The target is endoribonuclease YbeY from the Parcubacteria group.

Target sequence: MLTIDFVAGRVRGELRLAPGEIRLLEREIGHALRLREPETVSCAYINEETMQKLNKQFRGKDAPTDVLAFAYPDEEVIGEVLVCPAVARRQALHVNRTAKQEAKELIVHGVLHVFGFDHIHPKDERVMLSLQKKILDRL

Starting minibinder: SRSRLRVLLIIARILYRKKKKAGGESPDDDDPVEARREFRELAAKAEDNEDAIVDLLANFSPGELEIALPPLEEEEEEEEEEEE

Backbone model:
């Protein structure tokens, strides 16, 4: 069972995730990963300026990004996922999606990274993207 | 304000782990398990007591604090309307 401890702050309704939507994310990600033990991931929306500073400090890129994920495999809360709603909103406009759909995709993507998936090598990318698509199709 | 504190604590944890990993070449003082427990206790105090927030922030440089503490002006950009 996955728990997503989500902090949205004050956001417009187009980006607000209702408790039922968070529970659906938890259920579908946990099912896709076949989790047998309780795991907790922390997730938060952060503003664009903060994302830019973190991205520079951790990835060396002085630009905002859509999502950052930090894995802490030996802790009770096994990771942090930070999503930038301003970036998500802009990306949604470019791909004919709602801002909320884009934010959910970014949360799924970040959580998969916490669990050790990546897309550095083509084979690993295919596995991660397949899981991501499977999860998103059920939301 | 409660949400801002929670975001602050999330970002502070991320920065703290980076700092302890980078400065953790001393064997006994930089046990990753002990450092994580120490931060958890410090964050718990800050969550319940605003005065304890000052103690938490004392662990960070001005540059790190600039990252962890969102400016008041950005509160308007992050405050997409809640329906209430």
């Amino acid at each position: 069972m996955l728990t997503i401890d989500f902090v949205a702050g004050r956001v417009r309704g187009e980006l607000r995730l209702a408790p039922g939507e968070i529970r659906l994310l938890e259920r579908e990600i946990g099912h896709a990963l076949r989790l047998r033990e309780p795991e907790t991931v922390s997730c938060a929306y952060i503003n664009e300026e903060t994302m830019q500073k973190l991205n520079k400090q951790f990835r060396g890129k002085d630009a905002p990004t859509d999502v950052l994920a930090f894995a802490y495999p030996d802790e009770e809360v096994i990771g942090e996922v930070l999503v930038c709603p301003a970036v998500a909103r802009r990306q949604a406009l470019h791909v004919n999606r709602t801002a909320k759909q884009e934010a959910k995709e970014l949360i799924v993507h970040g959580v998969l990274h916490v669990f050790g998936f990546d897309h550095i090598h083509p084979k690993d990318e295919r596995v991660m993207l397949s899981l991501q698509k499977k999860i998103l199709d059920r939301l | 304000s409660r949400s801002r504190l929670r975001v602050l604590l999330i970002i502070a944890r991320i920065l703290y782990r980076k700092k302890k990993k980078a400065g953790g070449e001393s064997p006994d003082d930089d046990d990753p398990v002990e450092a994580r427990r120490e931060f958890r206790e410090l964050a718990a105090k800050a969550e319940d007591n605003e005065d304890a927030i000052v103690d938490l922030l004392a662990n960070f440089s001005p540059g790190e604090l600039e990252i962890a503490l969102p400016p008041l002006e950005e509160e308007e950009e992050e405050e997409e309307e809640e329906e209430e």

All structures and binding outcomes here are computed, not measured.

The first design makes the swap K18E in the binder's first helix, where Lys18 lies against target Gln57 and Phe58. Set against the starting design, its predicted binding is about the same, so the swap is not kept. Glu18 touches target Phe58 and Phe70 and hydrogen-bonds to Tyr72, but the binder shifts and its Arg13 loses a salt bridge to target Glu75. The gains and losses may roughly cancel.

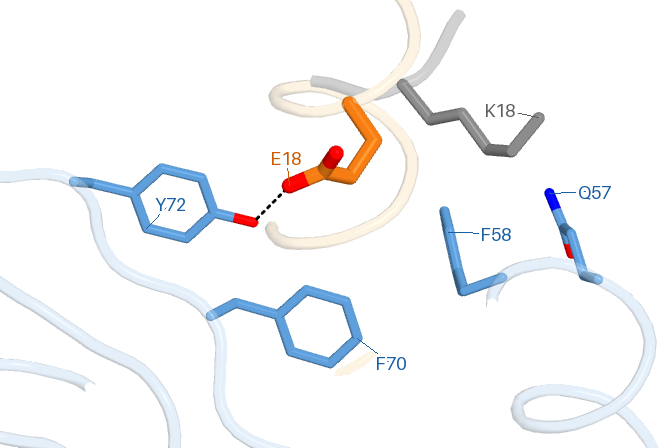
K18E with the old side chain in gray, the new one in orange, and target Gln57, Phe58, Phe70 and Tyr72 in blue. These views use one predicted model apiece and draw its polar contacts as dashes; a bond that most other predictions lack is treated as absent in the text.

Next, S3A removes the hydroxyl from a first-helix serine that only grazes target Val7 and Gly9. Against the start, this variant roughly ties on predicted affinity and is set aside. Ala3 grazes the same residues, which suggests that the hydroxyl contributes little.

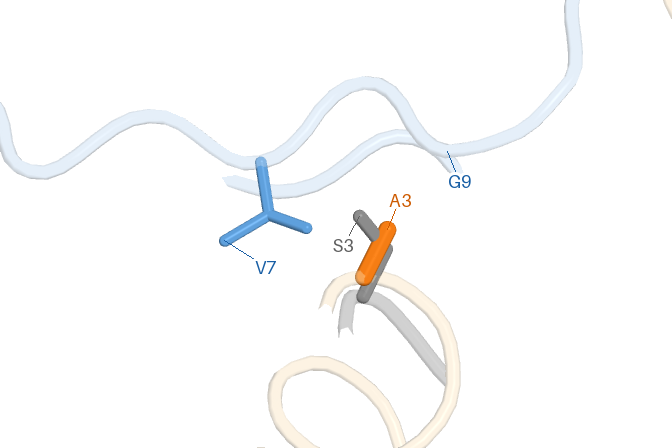
S3A beside target Val7 and Gly9.

A58I enlarges a third-helix alanine that has no consistent contact with the target. Computed affinity turns out higher, and this becomes the best design so far. Ile58 rests against target Lys53 and Gln57, and the binder settles into a new position, with its Ile11 reaching target Leu54 and its Asp51 and Val54 engaging target Lys53. Better packing along this target helix probably outweighs the contacts that binder Arg13 gives up.

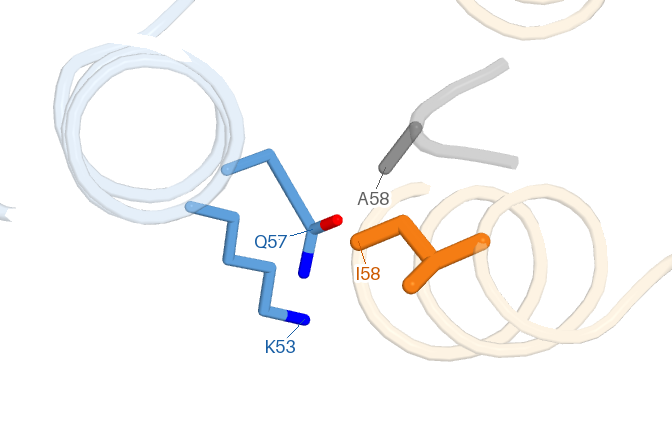
A58I near target Lys53 and Gln57, with the old binder laid onto the new pose.

With Ile58 carried forward, the next design combines R6Y and E50S. In the first helix, Arg6 forms a salt bridge with target Asp5 and touches Val7, while Glu50 in the third helix hydrogen-bonds to target Asn47. Incorporating the pair is predicted to reduce affinity sharply, and no reliable bound structure emerges. Tyrosine cannot keep the salt bridge and serine may be too short for the hydrogen bond, so either swap could be responsible.

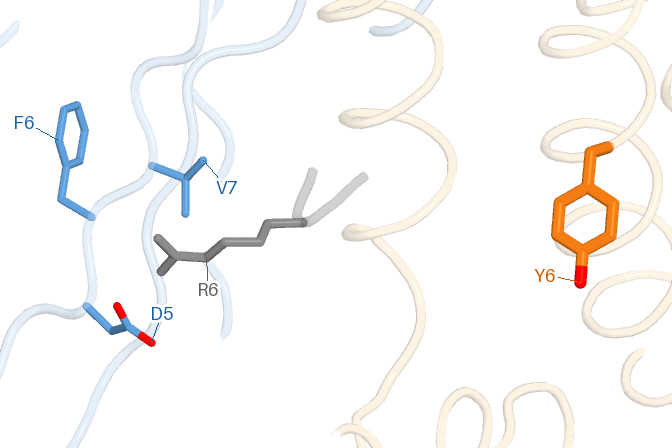
R6Y laid onto the earlier design's pose, near target Asp5, Phe6 and Val7.

I11R replaces the first-helix isoleucine that sits against target Leu54. With it, the binder is expected to hold the target far less firmly. The complex is too uncertain to show new contacts, but a long, charged side chain plausibly suits this nonpolar spot poorly.

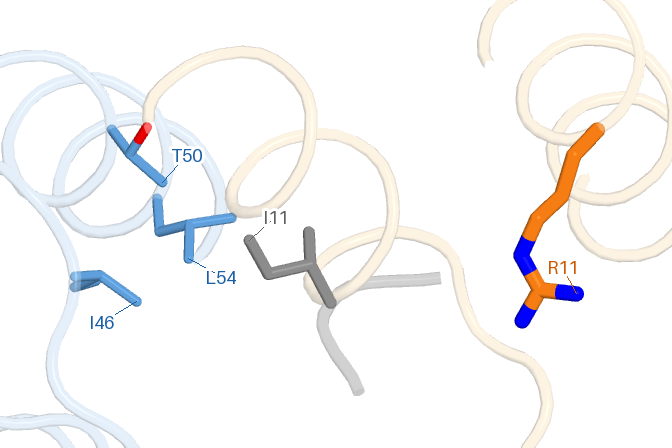
I11R laid onto the earlier design's pose, with target Ile46, Thr50 and Leu54.

One position earlier, I10V trims an isoleucine that lightly touches target Val7, Ser42, Ala44, Glu80 and Leu82, all on strands. Compared with the best design so far, its modelled binding is inferior. Val10 no longer reaches target Val7, and binder Ile58 loses target Gln57, although binder Ser3 picks up target Gly9. Even a light contact may help seat the helix, and valine seems too short to do that as well.

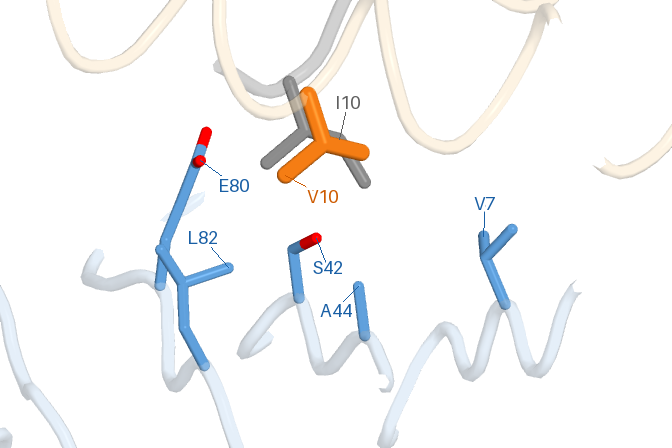
I10V among target Val7, Ser42, Ala44, Glu80 and Leu82.

V7K and V54D come together. Binder Val7 in the first helix contacts the target's own Val7, and binder Val54 in the third lies against target Thr50 and Lys53. Against the best design so far, the variant loses heavily on predicted affinity and finds no convincing placement. Each swap puts a charge where a small nonpolar group was packed, which probably carries a cost in shedding water, but their effects cannot be separated.

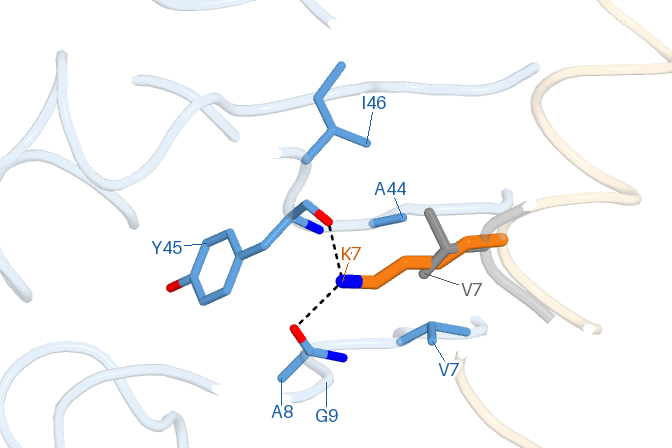
V7K with target Val7, Ala8, Gly9, Ala44, Tyr45 and Ile46.

Another design pairs R17W with K18Q in the first helix. Arg17 lies along target Tyr72 and forms a salt bridge with Glu80, while Lys18 touches target Phe58. Predicted affinity turns out much lower, with no dependable bound arrangement. Losing the positive charge beside an acidic part of the target is a reasonable suspect, though a contribution from K18Q cannot be excluded.

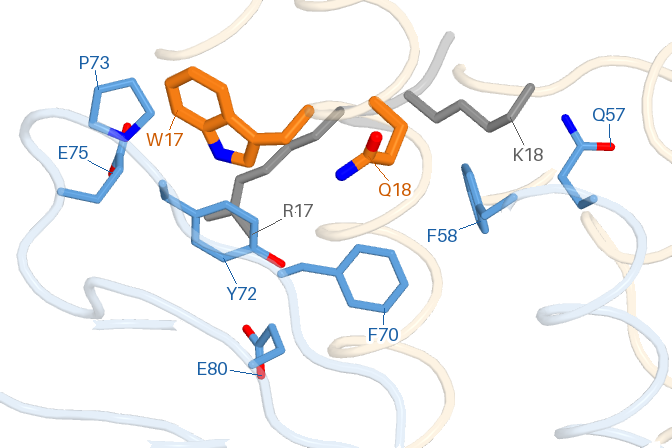
R17W and K18Q near target Gln57, Phe58, Phe70, Tyr72, Glu75 and Glu80.

I14Y changes a first-helix isoleucine nestled among target Phe58, Phe70, Glu80 and Leu82. This swap is predicted to cut affinity severely, and the binder can no longer be placed with confidence. The largely hydrophobic pocket probably fits a compact, branched side chain but not a larger ring tipped with a hydroxyl.

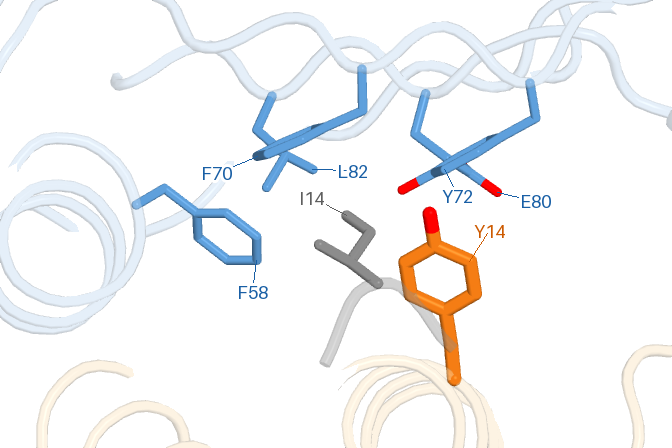
I14Y laid onto the earlier design's pose, among target Phe58, Phe70, Tyr72, Glu80 and Leu82.

I11F returns to the isoleucine that touches target Leu54. With phenylalanine there, the modelled binder holds the target much less firmly, and its contacts cannot be read reliably. Since arginine also fares badly here, charge cannot be the whole explanation. Both replacements are larger than isoleucine, so limited room would account for both.

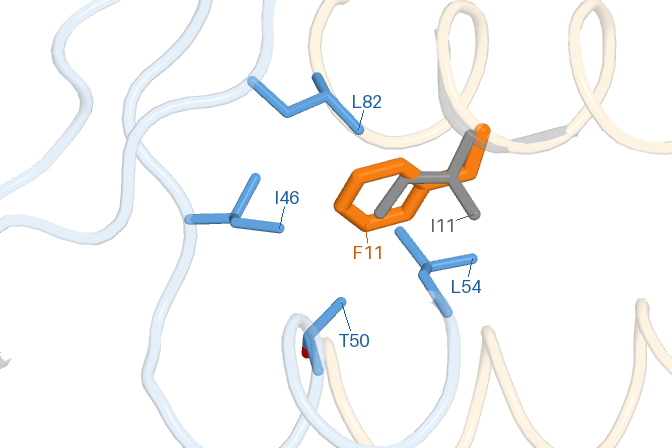
I11F beside target Ile46, Thr50, Leu54 and Leu82.

I58Y puts an aromatic ring where the third-helix isoleucine meets target Lys53 and Gln57. Set against the best design so far, its computed binding is inferior. Tyr58 makes no lasting target contact and the binder shifts, losing the contacts that its Ile11, Asp51 and Val54 gained with A58I, while its Ile67 moves onto target Lys53 and Leu54. Alanine may be too small at position 58 and tyrosine too bulky, with isoleucine fitting between them.

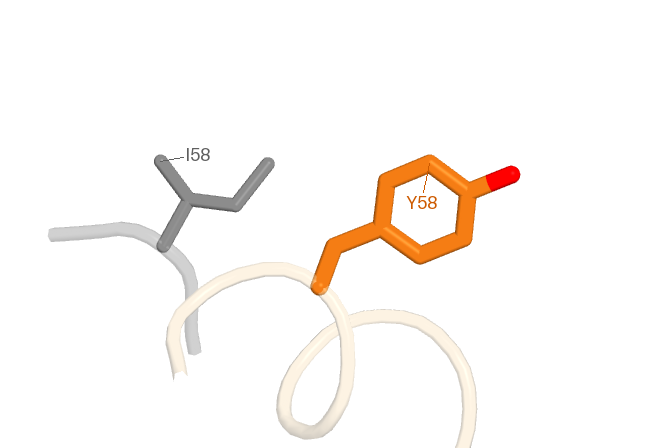
I58Y with the old binder laid onto the new pose and no target residue close enough to draw.

V7T gives a hydroxyl to the first-helix position that contacts target Val7. Against the best design so far, this variant wins on predicted affinity and is carried forward. Thr7 lightly touches target Val7, Ala44, Tyr45 and Ile46. Threonine keeps valine's branched shape and might suit a partly exposed site, but these contacts do not clearly explain the gain.

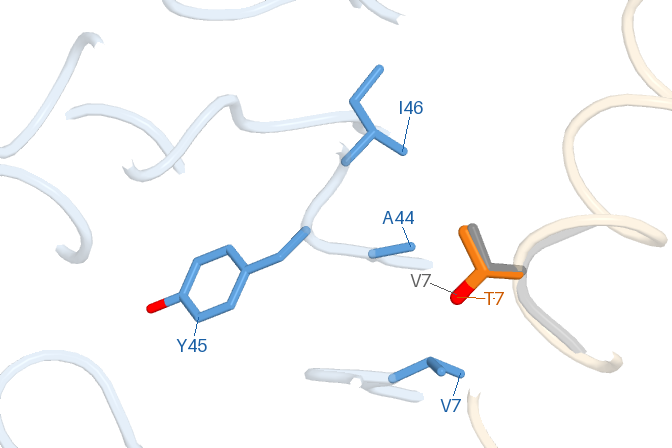
V7T with target Val7, Ala44, Tyr45 and Ile46.

On the binder carrying Thr7 and Ile58, D55Y replaces a third-helix aspartate that lies against target Lys53 and forms a salt bridge with it. Computed affinity turns out far lower, and no trustworthy complex results. The likely cause is loss of the charge pair, perhaps compounded by fitting a ring into an already crowded area.

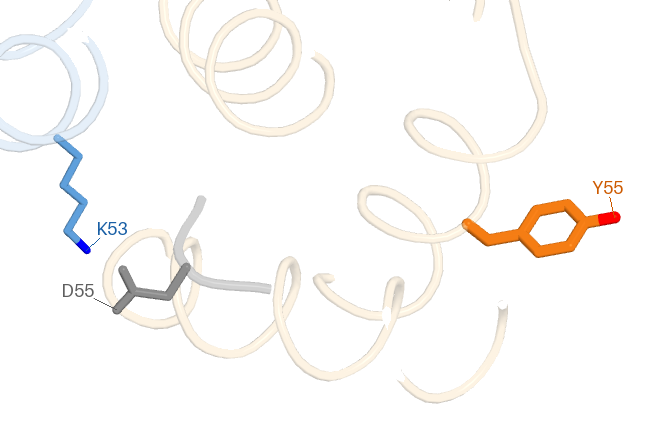
D55Y laid onto the earlier design's pose, beside target Lys53.

The next design combines I10T and R17K. Binder Ile10 brushes the target's strands around Ala44 and Leu82, and Arg17 now touches target Tyr72 while pairing with both Glu75 and Glu80. Incorporating these swaps is expected to reduce affinity greatly, and the bound position becomes uncertain. Threonine is smaller and more polar than isoleucine, while lysine keeps the charge but lacks arginine's broad, flat hydrogen-bonding group. Either change could matter.

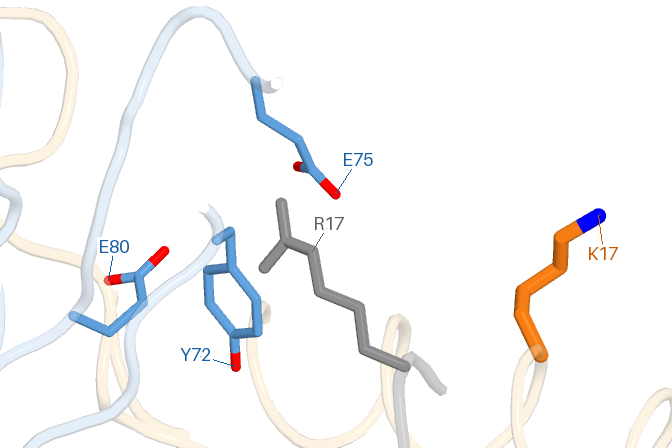
R17K laid onto the earlier design's pose, with target Tyr72, Glu75 and Glu80.

K18E now appears alongside G24I. Lys18 touches target Phe58, and Gly24 sits in a binder loop with no regular target contact. With both swaps, the binder is predicted to hold the target more firmly, making this the best design so far. Glu18 again touches target Phe58 and Phe70 and hydrogen-bonds to Tyr72, this time without the binder shifting, while Ile24 makes no steady contact. It is tempting to credit Glu18, but K18E alone only tied on the starting binder, and an indirect effect of Ile24 remains possible.

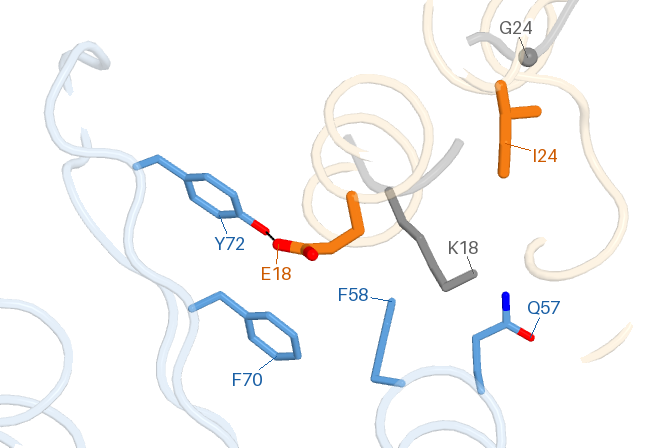
K18E and G24I, with target Gln57, Phe58, Phe70 and Tyr72.

From there, E18I replaces the glutamate that contacts target Phe58, Phe70 and Tyr72. Set against the best design so far, its predicted binding is inferior, so Glu18 stays. Ile18 touches only target Phe58, and the hydrogen bond to Tyr72 is gone. Although the neighbours are aromatic, glutamate's reach and polar tip appear to serve better than added hydrophobicity.

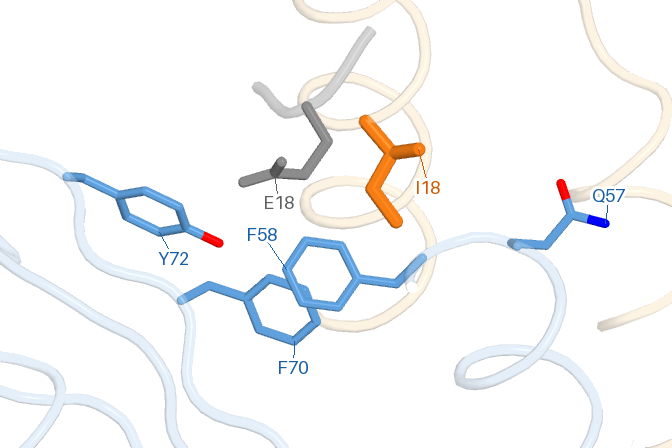
E18I near target Gln57, Phe58, Phe70 and Tyr72.

The overall best design carries V7T, K18E, G24I and A58I. It is predicted to bind far better than the start, and its interface is modelled with confidence.

Final sequence: SRSRLRTLLIIARILYREKKKAGIESPDDDDPVEARREFRELAAKAEDNEDAIVDLLINFSPGELEIALPPLEEEEEEEEEEEE

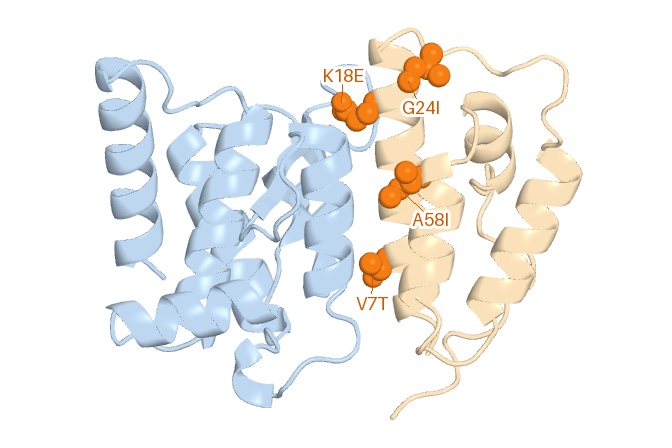
The whole final complex, with the target in pale blue, the binder in pale orange and the side chains that differ from the start as orange spheres.

For this target, the predictions favor a first helix with closely fitted aliphatic side chains: Ile14 in the pocket formed by target Phe58, Phe70 and Leu82, Ile11 against target Leu54, and Ile10 over the strands. Around that core they prefer threonine to valine at binder position 7, and glutamate to isoleucine at 18, where it can hydrogen-bond to target Tyr72. The best design also keeps Arg6 paired with target Asp5 and Arg17 with target Glu75 and Glu80, although these arginines were only ever changed alongside other residues.

On the third helix, the predictions favor surrounding target Lys53, with Val54 and Ile58 supplying medium-sized nonpolar side chains and Asp55 the opposite charge. They argue against aromatic rings at binder positions 11, 14, 55 and 58, against arginine at 11, and against shortening Ile10.